Biochemist: The site on this phage associated protein is mostly helical and mixes aromatic and aliphatic side chains with acidic and amide groups. How does a nanobody cover the greasy parts while giving the polar groups partners to replace their water?

The target sequence: MKIDYINFFEQVVPDWMRESNVKMQEVGFNTEAYWQWANQSIVAICEKYGNDSLINGQFHLIWEWLEDKANGG

The starting nanobody: QVQLVESGGGLVQAGDSLRLACAASGITSSIYSMGWFRQAPGKEREYIARIYIRSGKAYYADSVKGRYTISRDNAKNTAYLQMNSLKPEDTANYYCAASTNPYVSSFESFYDYWGQGTQVTVSS

The two are predicted to dock like this:
């Protein structure tokens, strides 16, 4: 499978960020409902790309960044 | 399958320190994060701390920030909880937990494996 990394960064990541903002408004940031959604949606994207190391690495950075914000960082 | 075994609990006096260890065995290469929770009698289990195994990045509950330090020794597949300035309200059964999920938070639902617990009792 050939991975379209440009589409990933131009479309997939920005779309996820928009969905994340909507989800935060729906259930609140740093709630179990938000983190369950974030986990499930990220895992689905990562699996779609065959758990490619660049794809997974990008979302791990996003996850840690969100965790830092939740813990006062 | 992963098994977790806690050790290092005991009876201590207020102001003392203790170091808990959690040894993981089995398919430990699948573990992304380890954490500690505690449960006092008649209370719900409470998140304490977690650590990402590869990066060593750690997070803490507000109730223990500044007093507890989580660490890991990847060669031994072991996580440690250093507990300083212990108070009687730290008395609880301390559980180690591990996750095969690369994306975890402070909620118990993210942890796949749990140890049997080790008792920490802090007398005044």
């Amino acid at each position: 499978m050939k991975i379209d990394y440009i589409n990933f960064f131009e479309q997939v990541v920005p779309d996820w960020m928009r969905e994340s903002n909507v989800k935060m408004q729906e259930v609140g940031f740093n709630t179990e409902a938000y983190w369950q959604w974030a986990n499930q949606s990220i895992v689905a994207i990562c699996e779609k790309y065959g758990n490619d190391s660049l794809i997974n690495g990008q979302f791990h950075l996003i996850w840690e960044w969100l965790e830092d914000k939740a813990n006062g960082g | 399958q992963v098994q977790l075994v806690e050790s290092g609990g005991g009876l201590v006096q207020a102001g003392d320190s203790l170091r808990l260890a959690c040894a993981a065995s089995g398919i430990t290469s699948s573990i992304y994060s380890m954490g500690w929770f505690r449960q006092a009698p008649g209370k719900e289990r409470e998140y304490i701390a977690r650590i990402y195994i590869r990066s060593g990045k750690a997070y803490y509950a507000d109730s223990v920030k500044g007093r507890y330090t989580i660490s890991r020794d990847n060669a031994k597949n072991t996580a440690y909880l250093q507990m300083n300035s212990l108070k009687p309200e730290d008395t609880a059964n301390y559980y180690c937990a591990a996750s095969t999920n690369p994306y975890v938070s402070s909620f118990e639902s993210f942890y796949d494996y749990w140890g049997q617990g080790t008792q920490v009792t802090v007398s005044s």

Structural biologist: In the starting model, CDR2 meets the target's acidic Glu67 and Asp68, while CDR3 lies against its Trp35, Trp63 and their neighbors. Numbering is sequential along each chain and follows no antibody scheme. Every structure and every verdict on binding here is computed, not measured.

Biochemist: Each round mutates the nanobody's baseline, the best design so far. We begin with Phe107→Tyr in CDR3, where the ring rests on the target's Thr31, Glu32 and Trp35.

Structural biologist: That is predicted to be tolerated, with no real gain, so the baseline stays. Tyrosine keeps the packing and hydrogen bonds to the target backbone at Asn30 and Glu32, while the nanobody's framework Lys65 bonds to the backbone of target Asn71. The new bonds may only repay the cost of shedding water.

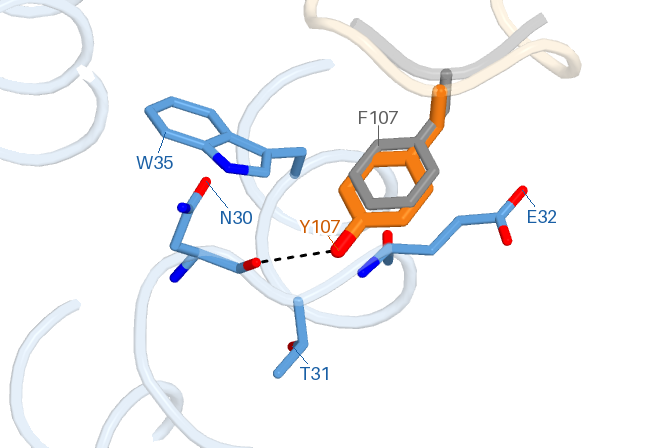
Phe107→Tyr beside target Asn30, Thr31, Glu32 and Trp35, with the old side chain gray, the new one orange and target residues blue. Dashes in these pictures mark polar contacts in a single prediction; the text follows the consensus of the predictions, so the two can differ.

Biochemist: What about Phe107→Lys, at that same patch?

Structural biologist: It ranks far lower, and the model cannot place the nanobody with confidence. Lysine might seem a match for Glu32, but the position probably needs the broad, flat face that phenylalanine and tyrosine share.

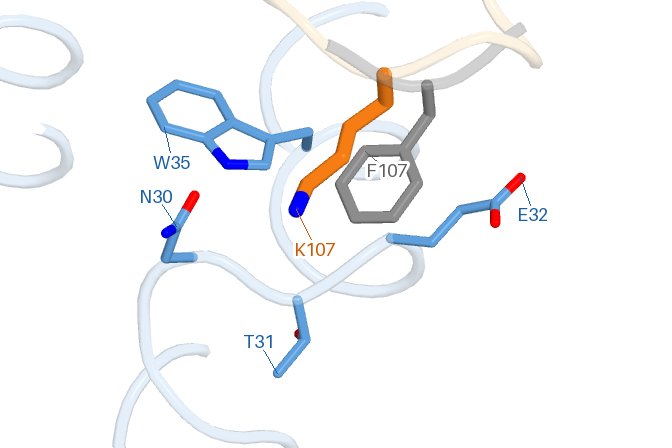
Phe107→Lys with target Asn30, Thr31, Glu32 and Trp35.

Biochemist: Next are Asn101→Asp and Ser105→Thr in CDR3. The asparagine hydrogen bonds to target Asn39, and the serine sits against Trp35.

Structural biologist: The ranking is essentially unchanged, and neither is kept. Aspartate retains the bond to Asn39, and threonine touches Trp63 as well as Trp35. Both resemble the residues they replace, which may be why so little moves.

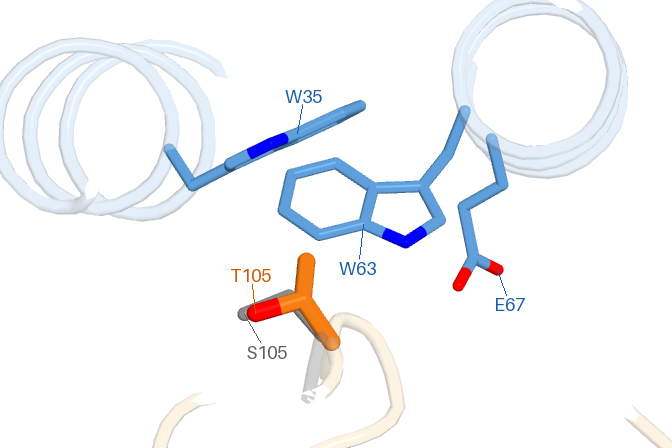
Ser105→Thr with target Trp35, Trp63 and Glu67.

Biochemist: In CDR2, Lys57 forms a salt bridge with target Asp68. How does Lys57→Asp fare?

Structural biologist: The design is less likely to bind, by the model, and has no reliable pose. Reversing the charge would remove the bridge and put a carboxylate near the target's Asp68 and Glu64, so repulsion is a plausible cause.

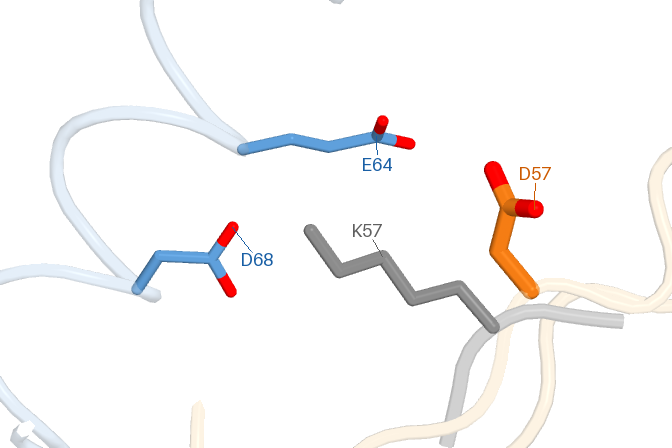
Lys57→Asp with target Glu64 and Asp68.

Biochemist: Now take Arg50→Phe with Phe110→Met. Arg50 in CDR2 makes a salt bridge to target Glu67, and Phe110 in CDR3 covers Trp35, Gln36 and Asn39.

Structural biologist: The pair is predicted to be damaging, and the docking becomes uncertain. One mutation takes away a counter-charge and the other trades a rigid ring for a flexible chain. Either could be responsible.

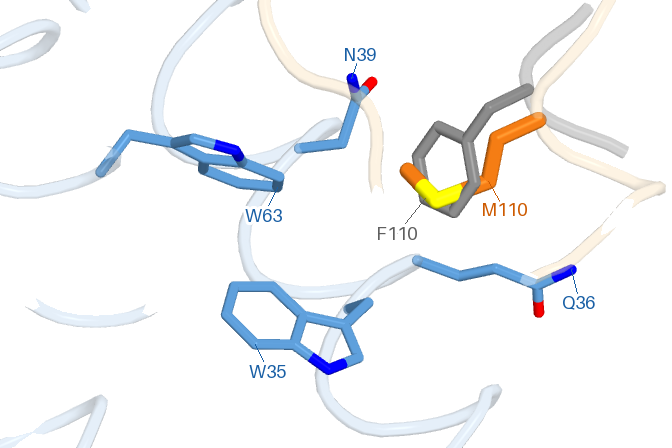
Phe110→Met with target Trp35, Gln36, Asn39 and Trp63.

Biochemist: And Ser105→Phe with Ser109→Asp? Ser105 touches target Trp35, while Ser109, also in CDR3, hydrogen bonds to Glu32 and Gln36.

Structural biologist: This one ranks much lower, with no trustworthy arrangement of the complex. A ring at 105 may be too bulky, and aspartate at 109 would face the like charge of Glu32, but their effects cannot be separated.

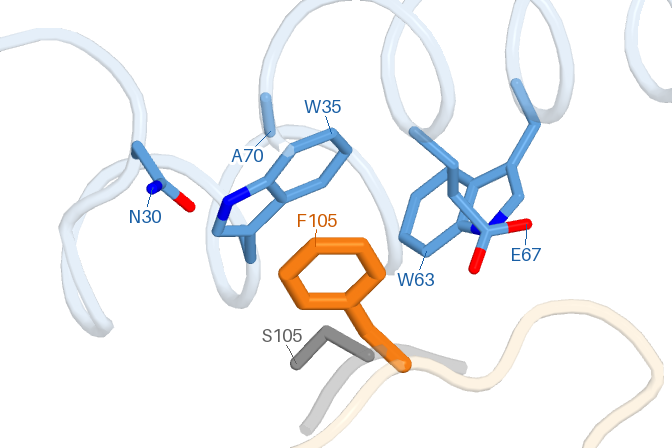
Ser105→Phe with target Asn30, Trp35, Trp63, Glu67 and Ala70.

Biochemist: Tyr59 in CDR2 leans on target Glu67 and hydrogen bonds to Asp68. What does Tyr59→Leu do?

Structural biologist: By the model, it is about as likely to bind as the baseline, which stands. Leucine still leans on Glu67 but cannot bond to Asp68, and the nanobody's Tyr52 loses its bond to target Trp63. Those bonds appear dispensable here.

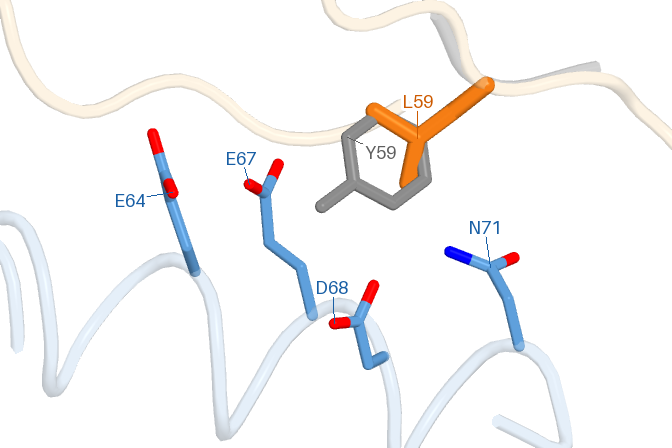
Tyr59→Leu with target Glu64, Glu67, Asp68 and Asn71.

Biochemist: Then Tyr59→Pro at that position, together with Val104→Asp in CDR3. The valine's backbone hydrogen bonds to target Trp63.

Structural biologist: Together they are predicted to be severely damaging, and no dependable pose emerges. Proline could distort the strand carrying position 59, and aspartate could force a charge against the target's tryptophan. Neither is tested alone.

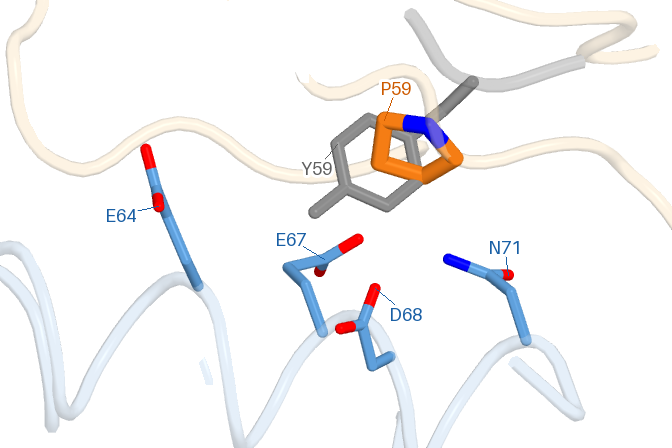
Tyr59→Pro with target Glu64, Glu67, Asp68 and Asn71.

Biochemist: Suppose the tyrosine facing Glu67 and Asp68 becomes an amide, Tyr59→Gln.

Structural biologist: It ranks level with the baseline and is not adopted. Glutamine stays against Glu67 without bonding to Asp68. Elsewhere in the nanobody, Tyr52 loses its bond to Glu67 and Phe107 reaches target Asn30. Since leucine also serves, position 59 seems not to need a ring.

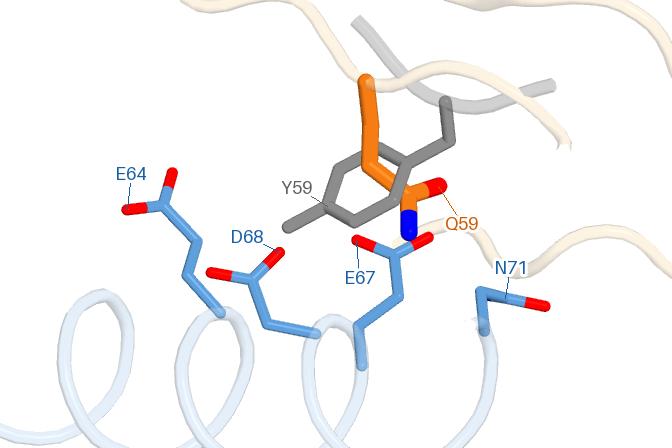
Tyr59→Gln with target Glu64, Glu67, Asp68 and Asn71.

Biochemist: What of Val104→Leu and Ser105→Arg? These neighbors supply the backbone bond to target Trp63 and the contact with Trp35.

Structural biologist: That design is far less likely to bind, by the model, which finds no convincing placement for it. Both side chains grow, so crowding near the tryptophans is possible, as is an awkwardly placed charge.

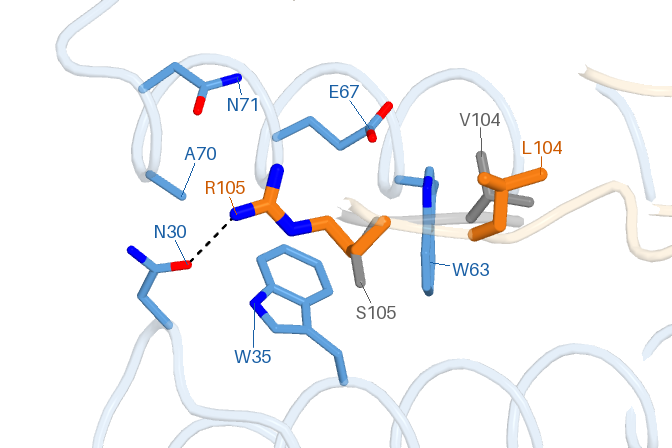
Val104→Leu and Ser105→Arg with target Asn30, Trp35, Trp63, Glu67, Ala70 and Asn71.

Biochemist: Another CDR3 pair is Pro102→Ile and Val104→Ala. The proline only grazes target His60, and the valine has its backbone bond to Trp63.

Structural biologist: It ranks lower, and its pose is unresolved. Alanine could make the same backbone bond, so perhaps the loop's shape changes. Every design that replaces Val104 loses ground, though always with a second mutation present.

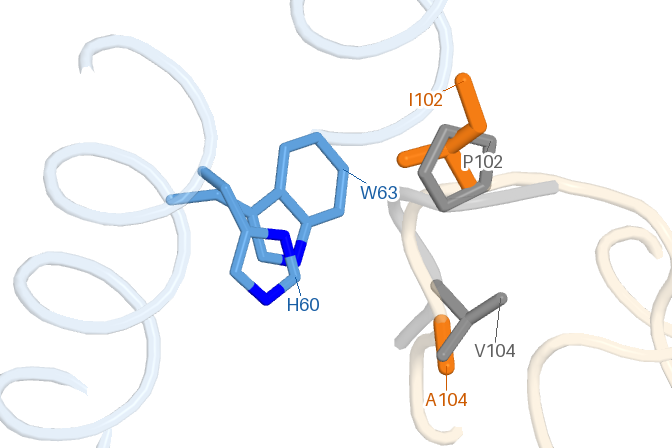
Pro102→Ile and Val104→Ala with target His60 and Trp63.

Biochemist: Tyr103 in CDR3 sits among the target's Ile42, Val43, His60 and Trp63, with its backbone bonded to Asn39. What happens with Tyr103→Phe?

Structural biologist: The mutation is predicted to be advantageous, and this design becomes the baseline. Phenylalanine keeps those contacts and adds Cys46 and Phe59 of the target. The pocket is largely nonpolar, so the ring probably settles in better without a hydroxyl to bury.

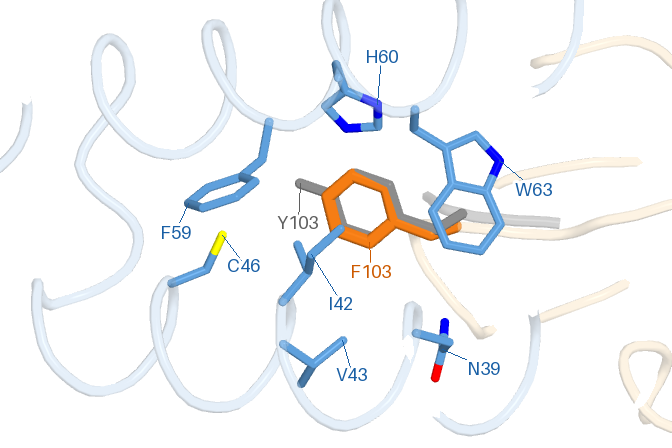
Tyr103→Phe with target Asn39, Ile42, Val43, Cys46, Phe59, His60 and Trp63.

Biochemist: On that baseline come Pro102→Glu and Tyr111→Phe, both in CDR3. Pro102 just brushes target Val43 and His60, and Tyr111 has no lasting contact with the target.

Structural biologist: The design ranks far higher, and both mutations carry forward. Glu102 hydrogen bonds to Asn56 and His60 and lies against the histidine, while the nanobody's Phe103 gives up Val43. Phe111 stays clear of the target. Glutamate's reach to the pocket's polar rim is the likelier explanation, but an indirect effect of Phe111 cannot be excluded.

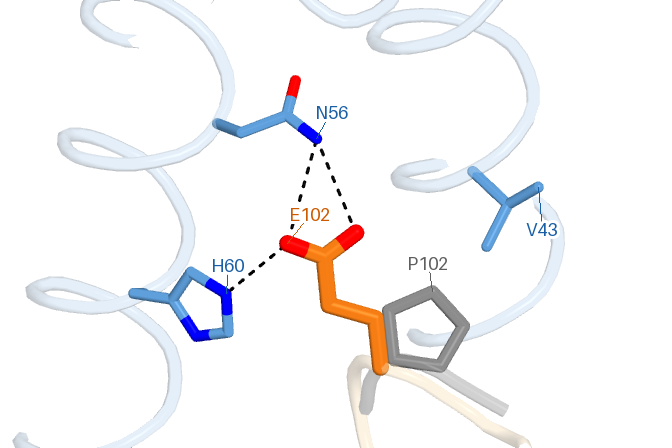
Pro102→Glu with target Val43, Asn56 and His60.

Biochemist: Now Phe103→Tyr with Phe107→Trp. In this baseline, Phe103 contacts the target's Ile42, Cys46, Phe59, His60 and Trp63, and Phe107 spans Asn30, Thr31, Glu32 and Trp35.

Structural biologist: The model makes this much less likely to bind. Tyr103 bonds to the backbone of Asn56 and touches Val43 but loses Cys46, and Trp107 loses Asn30. The nanobody's Glu102 no longer packs against His60, and its Lys65 releases the Asn71 backbone. I suspect the hydroxyl, although this round cannot isolate it.

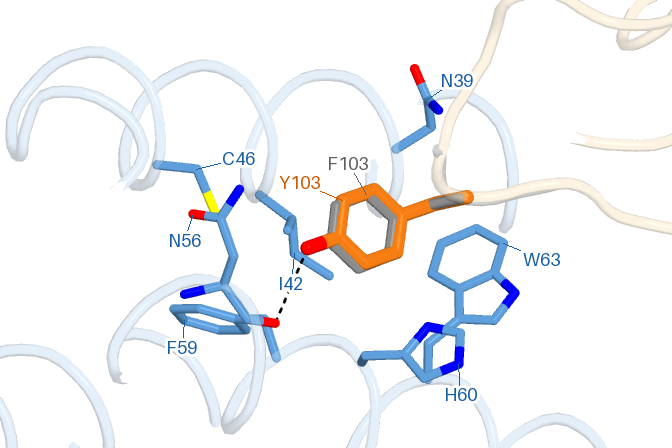
Phe103→Tyr with target Asn39, Ile42, Cys46, Asn56, Phe59, His60 and Trp63.

Biochemist: Tyr59 now lies along target Glu67, Asp68 and Asn71, still bonded to Asp68. How about Tyr59→Asp?

Structural biologist: It is predicted to be tolerated, without displacing the baseline. Aspartate only skims Asn71, and the nanobody's Tyr52 loses its bonds to Trp63 and Glu67. Its Lys57 switches from Asp68 to target Glu64, which may compensate. This edge of the interface seems able to rearrange.

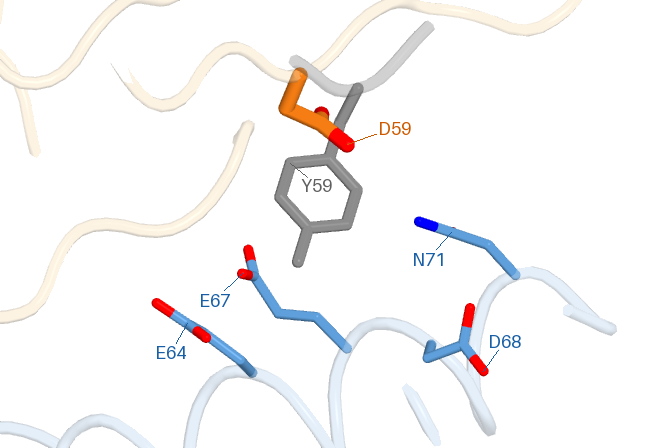
Tyr59→Asp with target Glu64, Glu67, Asp68 and Asn71.

Biochemist: Consider Tyr52→Thr with Ser105→Met. Tyr52 in CDR2 bonds to target Trp63 and Glu67 and rests on the latter, while Ser105 touches Trp35.

Structural biologist: The rank hardly shifts, so the baseline holds. Thr52 makes no consistent contact, and the nanobody loses the Lys57 and Tyr59 links to Asp68 and the Lys65 bond to Asn71. Met105, however, stretches across Trp35, Trp63 and Glu67. Its flexible, uncharged chain may offset those losses.

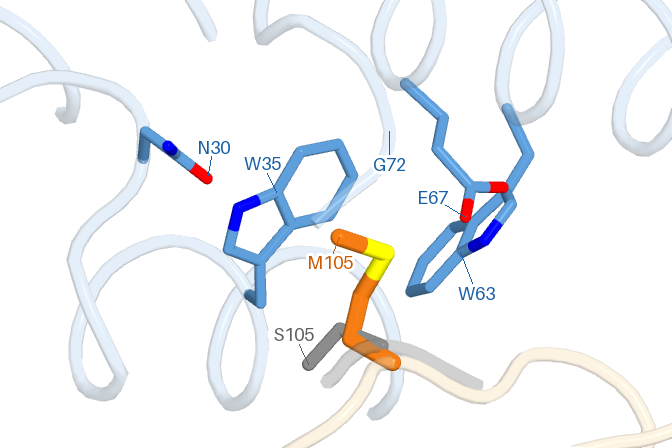
Ser105→Met with target Asn30, Trp35, Trp63, Glu67 and Gly72.

Biochemist: What does Phe103→Tyr do alone, in the pocket running from target Ile42 and Cys46 to Trp63?

Structural biologist: It is predicted to be strongly damaging, so a large drop does not require Trp107. Tyrosine again bonds to the Asn56 backbone and exchanges Cys46 for Val43. That bond apparently fails to pay for burying the hydroxyl and shifting the ring.

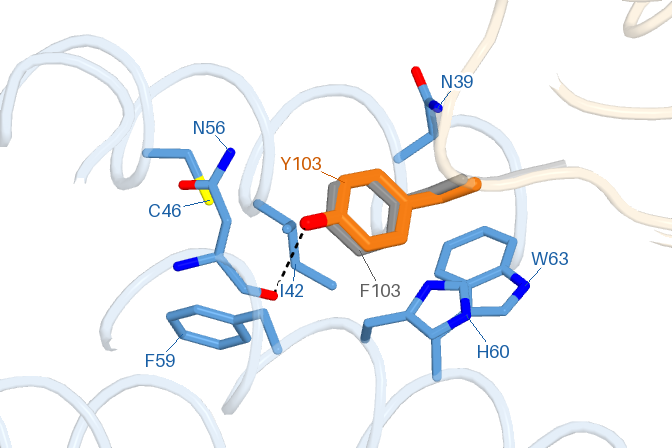
Phe103→Tyr with target Asn39, Ile42, Cys46, Asn56, Phe59, His60 and Trp63.

Biochemist: And Arg54→Leu with Phe103→Leu? Arg54 in CDR2 has no persistent target contact, and Phe103 occupies that same pocket.

Structural biologist: The pair ranks far below the baseline. Leu54 also stays off the target. Leu103 keeps the backbone bond to Asn39 and touches Ile42, His60 and Trp63, but misses Cys46 and Phe59, and the nanobody's Glu102 loses Asn56. An underfilled pocket is the likely cause, though removing the arginine's charge could contribute.

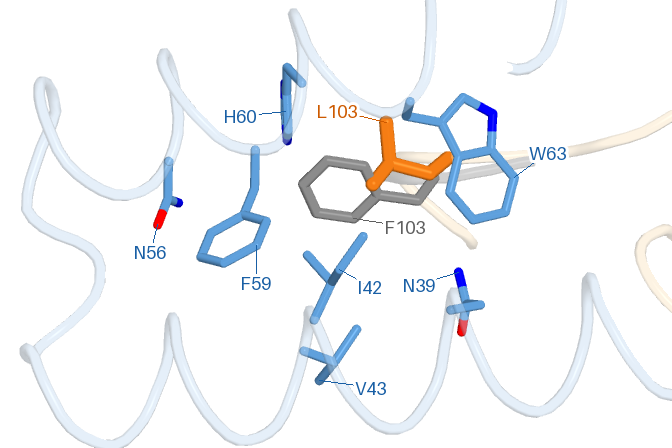
Phe103→Leu with target Asn39, Ile42, Val43, Asn56, Phe59, His60 and Trp63.

Biochemist: Which design comes out best overall?

Structural biologist: The one carrying Pro102→Glu, Tyr103→Phe and Tyr111→Phe. It ranks far higher than the start, and its interface is predicted with confidence.

Its sequence: QVQLVESGGGLVQAGDSLRLACAASGITSSIYSMGWFRQAPGKEREYIARIYIRSGKAYYADSVKGRYTISRDNAKNTAYLQMNSLKPEDTANYYCAASTNEFVSSFESFFDYWGQGTQVTVSS

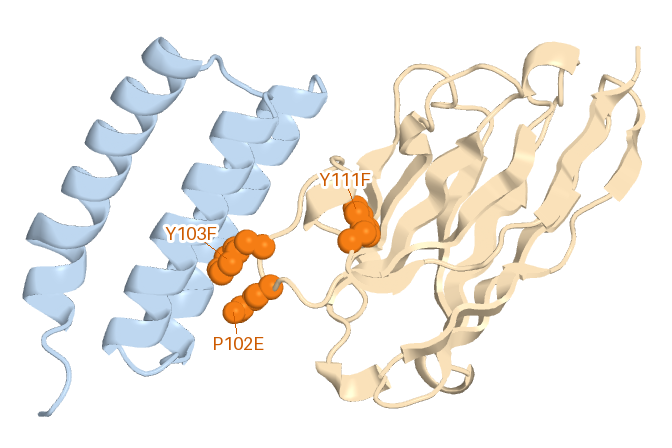
The final complex, with the target pale blue, the nanobody pale orange and side chains that differ from the start as orange spheres.

Biochemist: So what does this target want from a binder?

Structural biologist: The predictions favor phenylalanine at nanobody position 103, reaching the target's Cys46 and Phe59, with glutamate at 102 bonding to Asn56 and His60, although that glutamate is only seen alongside Phe111. They favor phenylalanine or tyrosine at 107 against target Trp35, and lysine at 57 facing the acidic patch. On evidence from paired mutations, the nanobody's Arg50, Val104, Ser109 and Phe110 are best retained. Position 59 accepts varied chemistry, and 105 accepts threonine or methionine in the combinations tried.

The predictions argue against tyrosine at 103, lysine at 107 and aspartate at 57 and, less certainly, against leucine at 103 or phenylalanine or arginine at 105. In these models, a well-filled nonpolar pocket with polar partners at its rim seems to matter more than simply adding hydrogen bonds.